# Changing a minibinder against cobyric acid synthase

A lysine sits on a strand of the target, offering both a charged tip and a long hydrocarbon stem beside a patch of nonpolar side chains. The target is the GATase cobBQ-type domain of cobyric acid synthase from Saccharophagus degradans, and a 64-residue minibinder meets it with two helices. Every structure and effect described here is computed, and none is measured.

Target: HLKIRVPVWQRISNHTDFDPLRLHPQVDFAFVGPGQSLEGADLIILPGTKNTIADLNFMRSQGWDTQLAKHLRYGGKVLGICGGLQMLGTALHDPHGIESPASSVNGLGYLDFETTFTQHKTLLNLQGELHINDKPVAISGYEIHAGLSTGPAFQRPIIYCEGQPEGCRSADDQIIATYWHGLFSQPSA

Starting binder: SKWKKVPDEMEDFFKDVAKQMREFYLGDPNLSEEEKKQALKMIEQFEKEADEFVLFLRAVFQNQ

Folding the sequences together gives this model.
Amino acid sequence: HLKIRVPVWQRISNHTDFDPLRLHPQVDFAFVGPGQSLEGADLIILPGTKNTIADLNFMRSQGWDTQLAKHLRYGGKVLGICGGLQMLGTALHDPHGIESPASSVNGLGYLDFETTFTQHKTLLNLQGELHINDKPVAISGYEIHAGLSTGPAFQRPIIYCEGQPEGCRSADDQIIATYWHGLFSQPSA
Amino acid sequence: SKWKKVPDEMEDFFKDVAKQMREFYLGDPNLSEEEKKQALKMIEQFEKEADEFVLFLRAVFQNQ
Repeated sequence: HLKIRVPVWQRISNHTDFDPLRLHPQVDFAFVGPGQSLEGADLIILPGTKNTIADLNFMRSQGWDTQLAKHLRYGGKVLGICGGLQMLGTALHDPHGIESPASSVNGLGYLDFETTFTQHKTLLNLQGELHINDKPVAISGYEIHAGLSTGPAFQRPIIYCEGQPEGCRSADDQIIATYWHGLFSQPSA
Repeated sequence: SKWKKVPDEMEDFFKDVAKQMREFYLGDPNLSEEEKKQALKMIEQFEKEADEFVLFLRAVFQNQ
């Protein structure tokens, strides 16, 4: 079984007794919280966040950035969704102090784009095509983001919505990133 | 080849999660009928989002 790990920037549930991982031991899927390790994963999913800069700082405080680098070096795959996409770029700029006092921070640096936060969130229910390995597959979902991401990485999109490209992937296809998703796109929703 | 199994394994996981959510919430004697109705809507939204995510995973991993 593949090991799928999702770091959490805070507790997903607000002290409920419900823990899907304890209820399905045959599926090797886990949320990874404070003090826990991402090591040994085959796929790491970087989920959405309400405060990308703060949660990137939290990720670094846990050593998860170093563990992610090791994961990629050993052939692991990464999927970045919404705020998780934003972390994978080269820089994050918050000139209006949307998330904190006005600042800029380095991203994880795996994808050649930068993100600038805006005060407007985009929420769209989308129909589109996923283009991986030159085969289109119809997909639906929604897109939520409070930022503009730009850079050469988006010359390799994964989704087209009404003719507009979205998402990106690394040159070696180990990393895929998108704003298009529902399930992991919002923390605590 | 091992990557091809990811969508099916995640689909099985999400189906079991939804089943356990139904058992947990609809089996709770302290919930009102309105609270059970709201829990069902939450579970159905989770199932819809999980199904769409599984389709996304199939597109990503079908050629691995």

Each mutant is compared with the parent sequence, meaning the best design so far.

## Mutant 1: W3Y

Binder W3, in the first helix, rests against target L2, D42 and that lysine, K77. With tyrosine, the mutant is predicted to bind better and becomes the parent sequence. Y3 gives up L2 but keeps the other contacts and hydrogen-bonds to the D42 backbone, which may explain the gain.

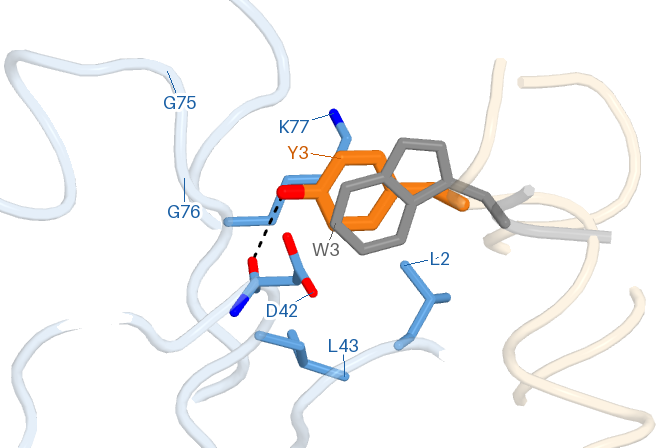
W3Y near target L2, D42 and K77, with the old side chain gray, the new one orange and target residues blue. The close-ups each come from a single predicted structure, whose polar contacts are dashed; the text counts only contacts that most of the models share.

## Mutant 2: Y3W and E9L

Binder Y3 reverts to tryptophan, while E9, which touches target H1 and L2 and bonds to the L2 backbone, becomes leucine. Computed binding goes up sharply, and both changes are kept.

The binder shifts, placing W3 against target D42, L43 and K77, and L9 against target L2 and Q26. Only E9L now differs from the start, so it accounts for the net gain. Leucine probably suits the nonpolar L2 better than a carboxylate does.

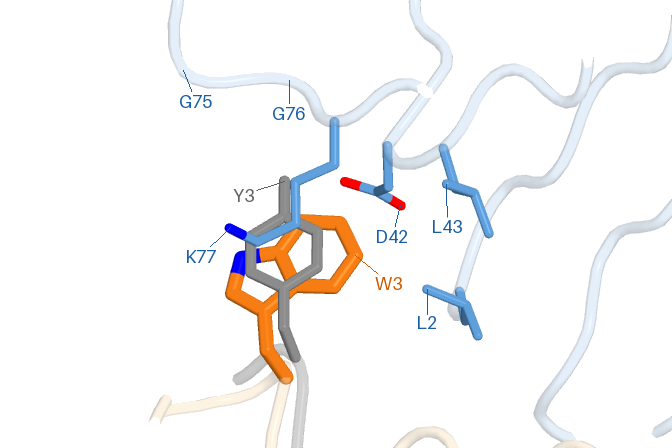
Y3W beside target D42, L43 and K77.

## Mutant 3: G27N and V60I

Binder G27 has no lasting target contact, and V60, in the second helix, touches target I176. Computed binding is essentially unchanged, so the parent sequence stays. N27 finds no steady partner, and I60, one carbon larger than valine, meets the same I176.

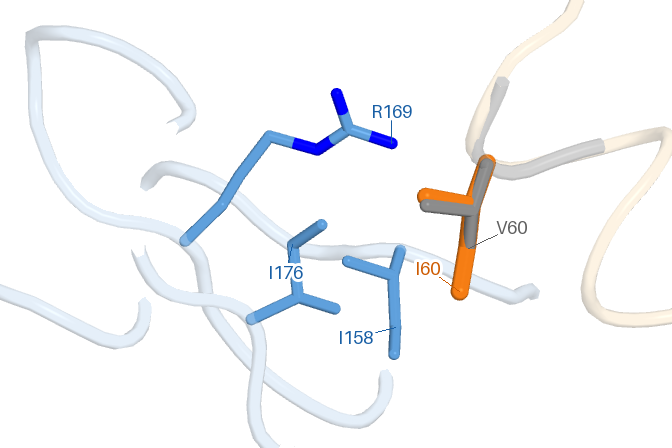
V60I near target I158, R169 and I176.

## Mutant 4: K4D and V60I

The same change beside target I176 accompanies a charge reversal at binder K4, which lies off the interface. The calculation shows no real preference, and neither change is kept. I60 again meets I176, while D4 is probably too uninvolved for its charge to matter.

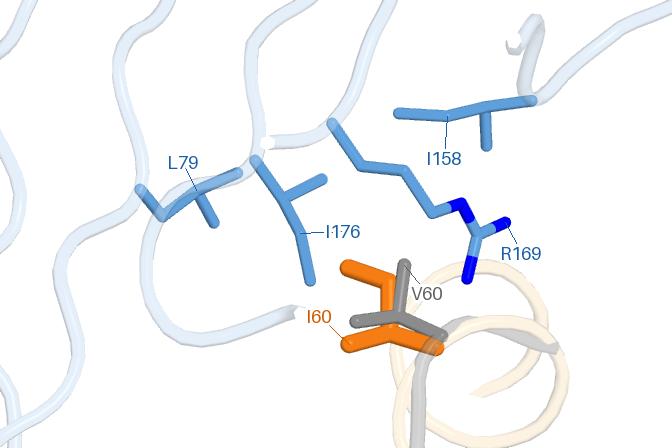
V60I with target L79, I158, R169 and I176.

## Mutant 5: Q20E and V60I

Binder Q20 lies against target L21 and R22 and bonds to the R22 backbone, while V60 touches target I176. This mutant underperforms in silico and is dropped. I60 keeps its partner, but E20 moves to target F18 and L23, and hydrogen bonds to target R22, H24 and S140 disappear. Those losses may matter, though neither change is isolated.

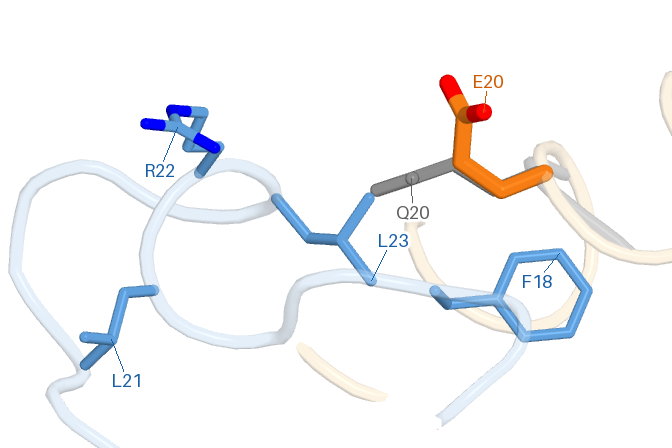
Q20E among target F18, L21, R22 and L23.

## Mutant 6: L55K and V60Y

In the binder's second helix, L55 contacts target V137 and V60 contacts target I176. The pair is strongly disfavored by the calculation. K55 remains on V137, and Y60 adds target K77, I132 and a bond to the D173 backbone. A charge on a nonpolar surface, a bulky ring, or both may outweigh the added contacts.

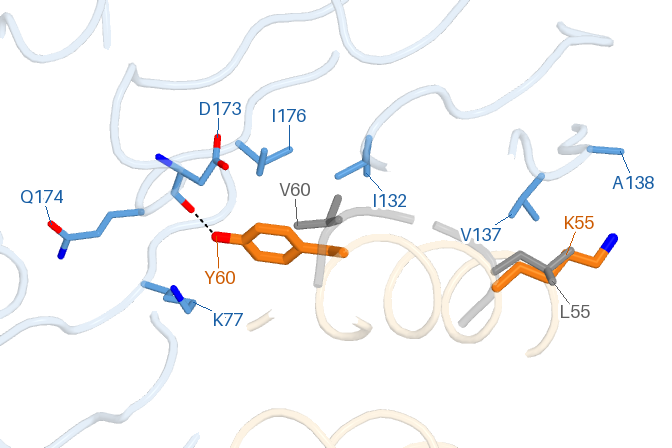
V60Y and L55K with target K77, I132, V137, D173 and I176.

## Mutant 7: F24K and V60I

Binder F24 only grazes target F18, and V60 sits on target I176. This mutant is predicted to bind slightly better and becomes the parent sequence. K24 brushes target D17 and P20, I60 adds a backbone hydrogen bond with target R169, and binder V17 settles against F18. Replacing a little-used aromatic ring with lysine near an aspartate may help, but the small gain belongs to the pair.

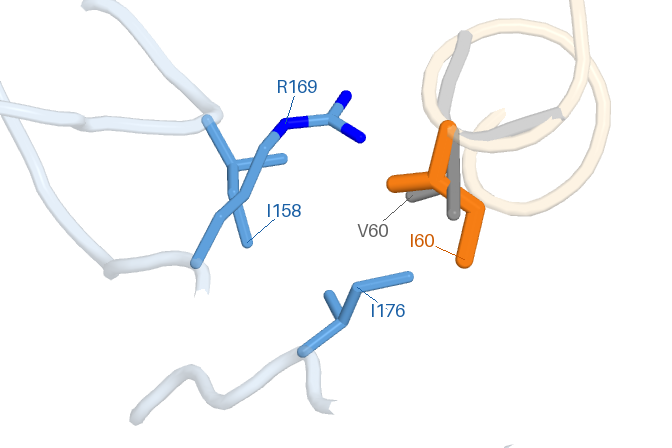
V60I alongside target I158, R169 and I176.

## Mutant 8: F13L and Q20D

Binder F13 spans target H24, V27 and F29, and Q20 engages target L21 and R22. Computed binding goes down. L13 loses V27, while D20 retains only L21. Both replacements are smaller, so lost reach at either position is a plausible cause.

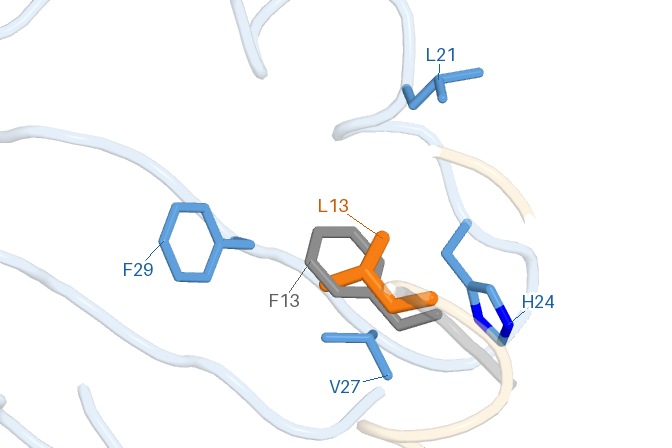
F13L facing target H24, V27 and F29.

## Mutant 9: K2F

Binder K2 forms a salt bridge with target D42. Phenylalanine here is predicted to destabilize the complex. F2 covers target L2, D42, L43 and K77, while binder W3 leaves D42 for target D173 and I176. The likely costs are the lost charge pair and competition for the tryptophan's site.

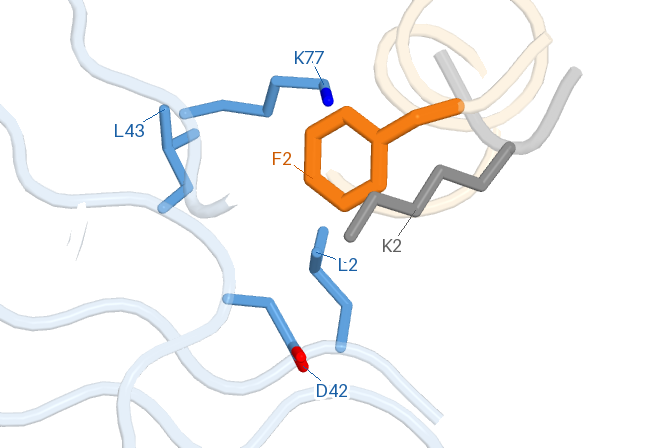
K2F near target L2, D42, L43 and K77, with the old binder laid onto the new pose.

## Mutant 10: I60Y

Binder I60 touches target I176 and makes a backbone hydrogen bond with target R169. The mutant is predicted to bind worse. Y60 reaches target K77 and bonds to the backbones of target D173 and Q174, but the first helix loses contacts with target L43, V27 and H24. Accommodating the ring may unsettle the rest of the interface, which would also fit mutant 6.

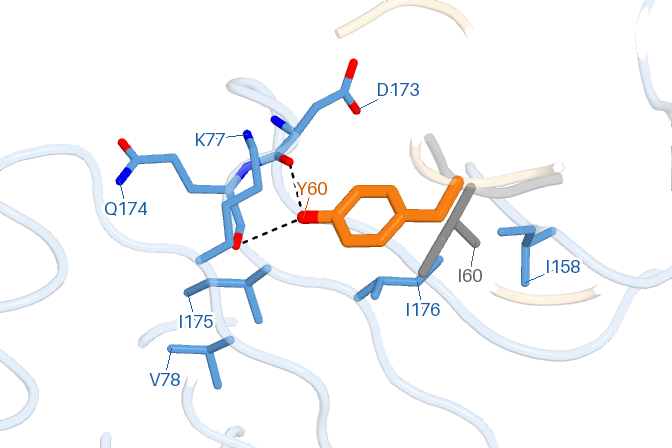
I60Y among target K77, D173, Q174 and I176.

## Mutant 11: M42E and Q62N

Binder M42 skims target D17, and Q62, in the terminal loop, bonds to the backbones of target H131 and N133. Computed binding holds about level, and the parent sequence stays. E42 has no stable contact, and N62 only brushes target I132 and N133. A new salt bridge from binder K24 to D17 and a bond from binder N63 to H131 may compensate.

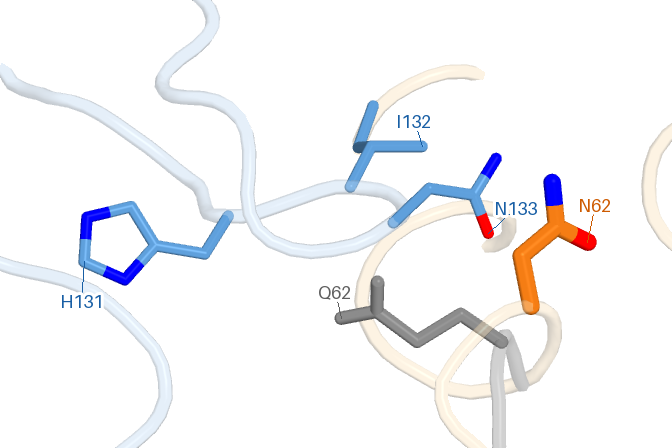
Q62N beside target H131, I132 and N133.

## Mutant 12: W3Y and Q62K

Binder W3 lies on target D42, L43 and K77, while Q62 bonds to target H131 and N133. Computed binding falls steeply. Y3 bonds to the D42 backbone but misses L43, and K62 loses the glutamine's hydrogen bonds. Tyrosine helped earlier, before the pose shifted, and mutant 11 tolerated losing those bonds, so the contacts do not settle the cause.

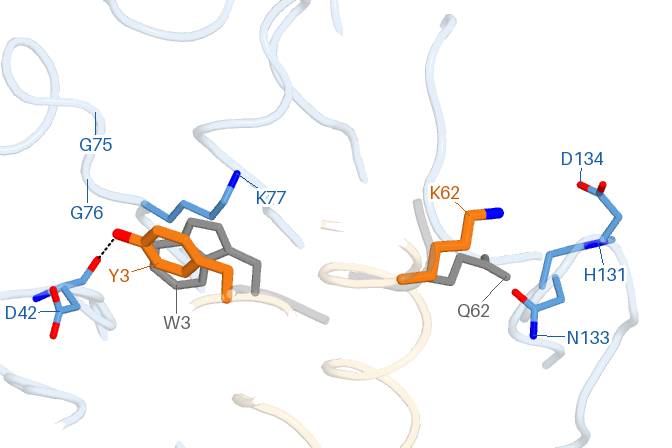
W3Y and Q62K with target D42, K77, H131 and N133.

## Mutant 13: F56N

Binder F56 nestles among target L79, I158, I159 and T178. The mutant is predicted to bind far worse. It cannot be placed reliably on the target, so its contacts are unknown. A small polar amide presumably cannot replace a large ring in this mostly hydrophobic patch.

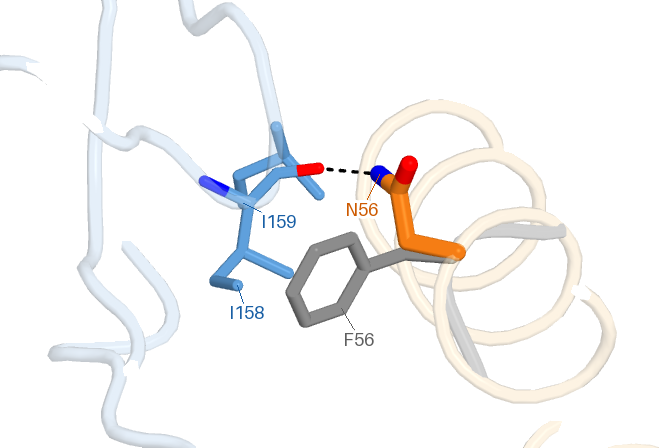
F56N near target I158 and I159, with the old binder laid onto the new pose.

## Mutant 14: L9A and M21L

Binder L9 touches target L2 and Q26, whereas M21 has no consistent partner. The calculation disfavors the pair. A9 keeps only Q26, and L21 of the binder stays off the interface. Lost packing against L2 is the likelier cause, in keeping with mutant 2, though M21L may contribute.

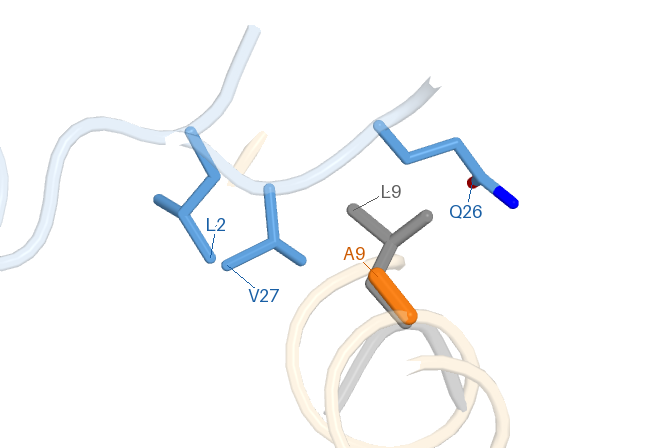
L9A next to target L2, Q26 and V27.

## Mutant 15: Q20E

Binder Q20, which contacts target L21 and R22, now changes alone. Predicted binding is about the same, and the change is not kept. E20 moves to target P20 and gives up the R22 backbone bond. That bond appears dispensable in this parent sequence, so mutant 5 does not establish a general penalty for glutamate.

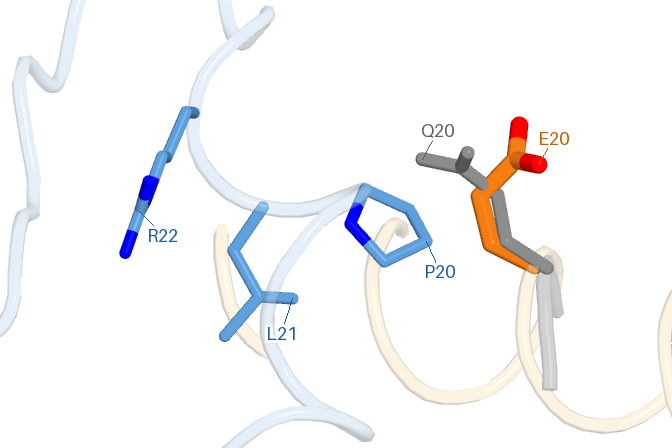
Q20E beside target P20, L21 and R22.

## Mutant 16: L55T

Binder L55 lies across target V137 and I139. The threonine mutant underperforms in silico. T55 reaches only I139, and binder Q62 trades its bonds to target H131 and N133 for one to I132. A shorter, more polar side chain probably covers this strand less well.

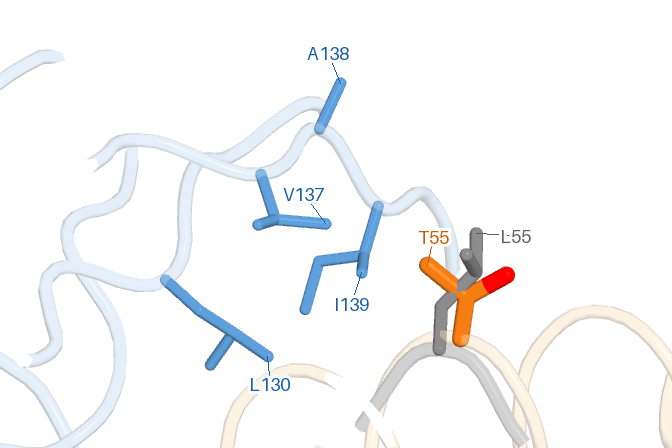
L55T against target V137, A138 and I139.

## Mutant 17: E52Q and Q62F

Both binder residues bond to the target backbone, E52 at S140 and Q62 at H131 and N133. The changes are predicted to destabilize the complex. Q52 keeps its bond and touches target I139, while F62 leans on target I132 and N133 without hydrogen bonding. The lost charge, the lost bonds or accompanying losses along the first helix could be responsible.

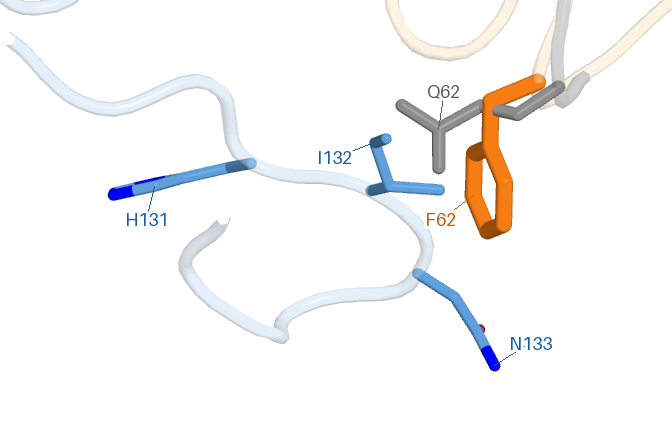
Q62F near target H131, I132 and N133.

## What this target wants from a binder

The best design is mutant 7, which carries E9L, F24K and V60I. It is predicted to bind far better than the start, with a confidently modelled interface.

Final binder: SKWKKVPDLMEDFFKDVAKQMREKYLGDPNLSEEEKKQALKMIEQFEKEADEFVLFLRAIFQNQ

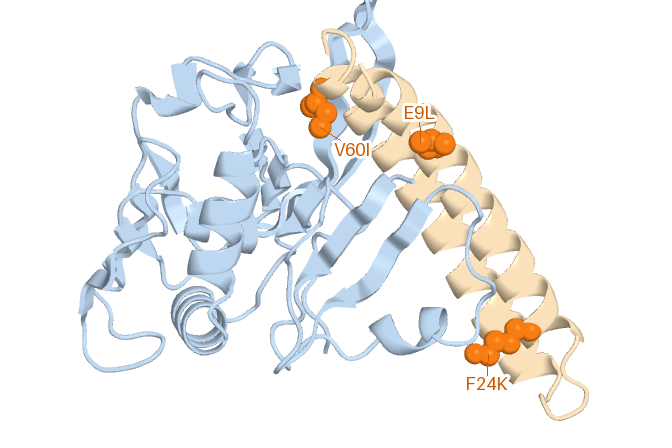
The final complex, with the target pale blue, the binder pale orange and side chains that differ from the start as orange spheres.

The predictions favor nonpolar packing along both binder helices. On the first, they favor leucine at position 9 against target L2, an aromatic residue at 3 against target K77, and lysine at 2 paired with target D42. On the second, they favor phenylalanine at 56 in the patch around target L79 and I158, leucine at 55 over target V137 and I139, and isoleucine or valine at 60 beside target I176. Keeping binder F13 and Q62 and placing lysine at 24 also look reasonable, though that evidence comes from paired changes.

The predictions argue against small polar replacements at binder positions 55 and 56, and against aromatic rings at 2 and 60, where new local contacts come with losses elsewhere in the interface.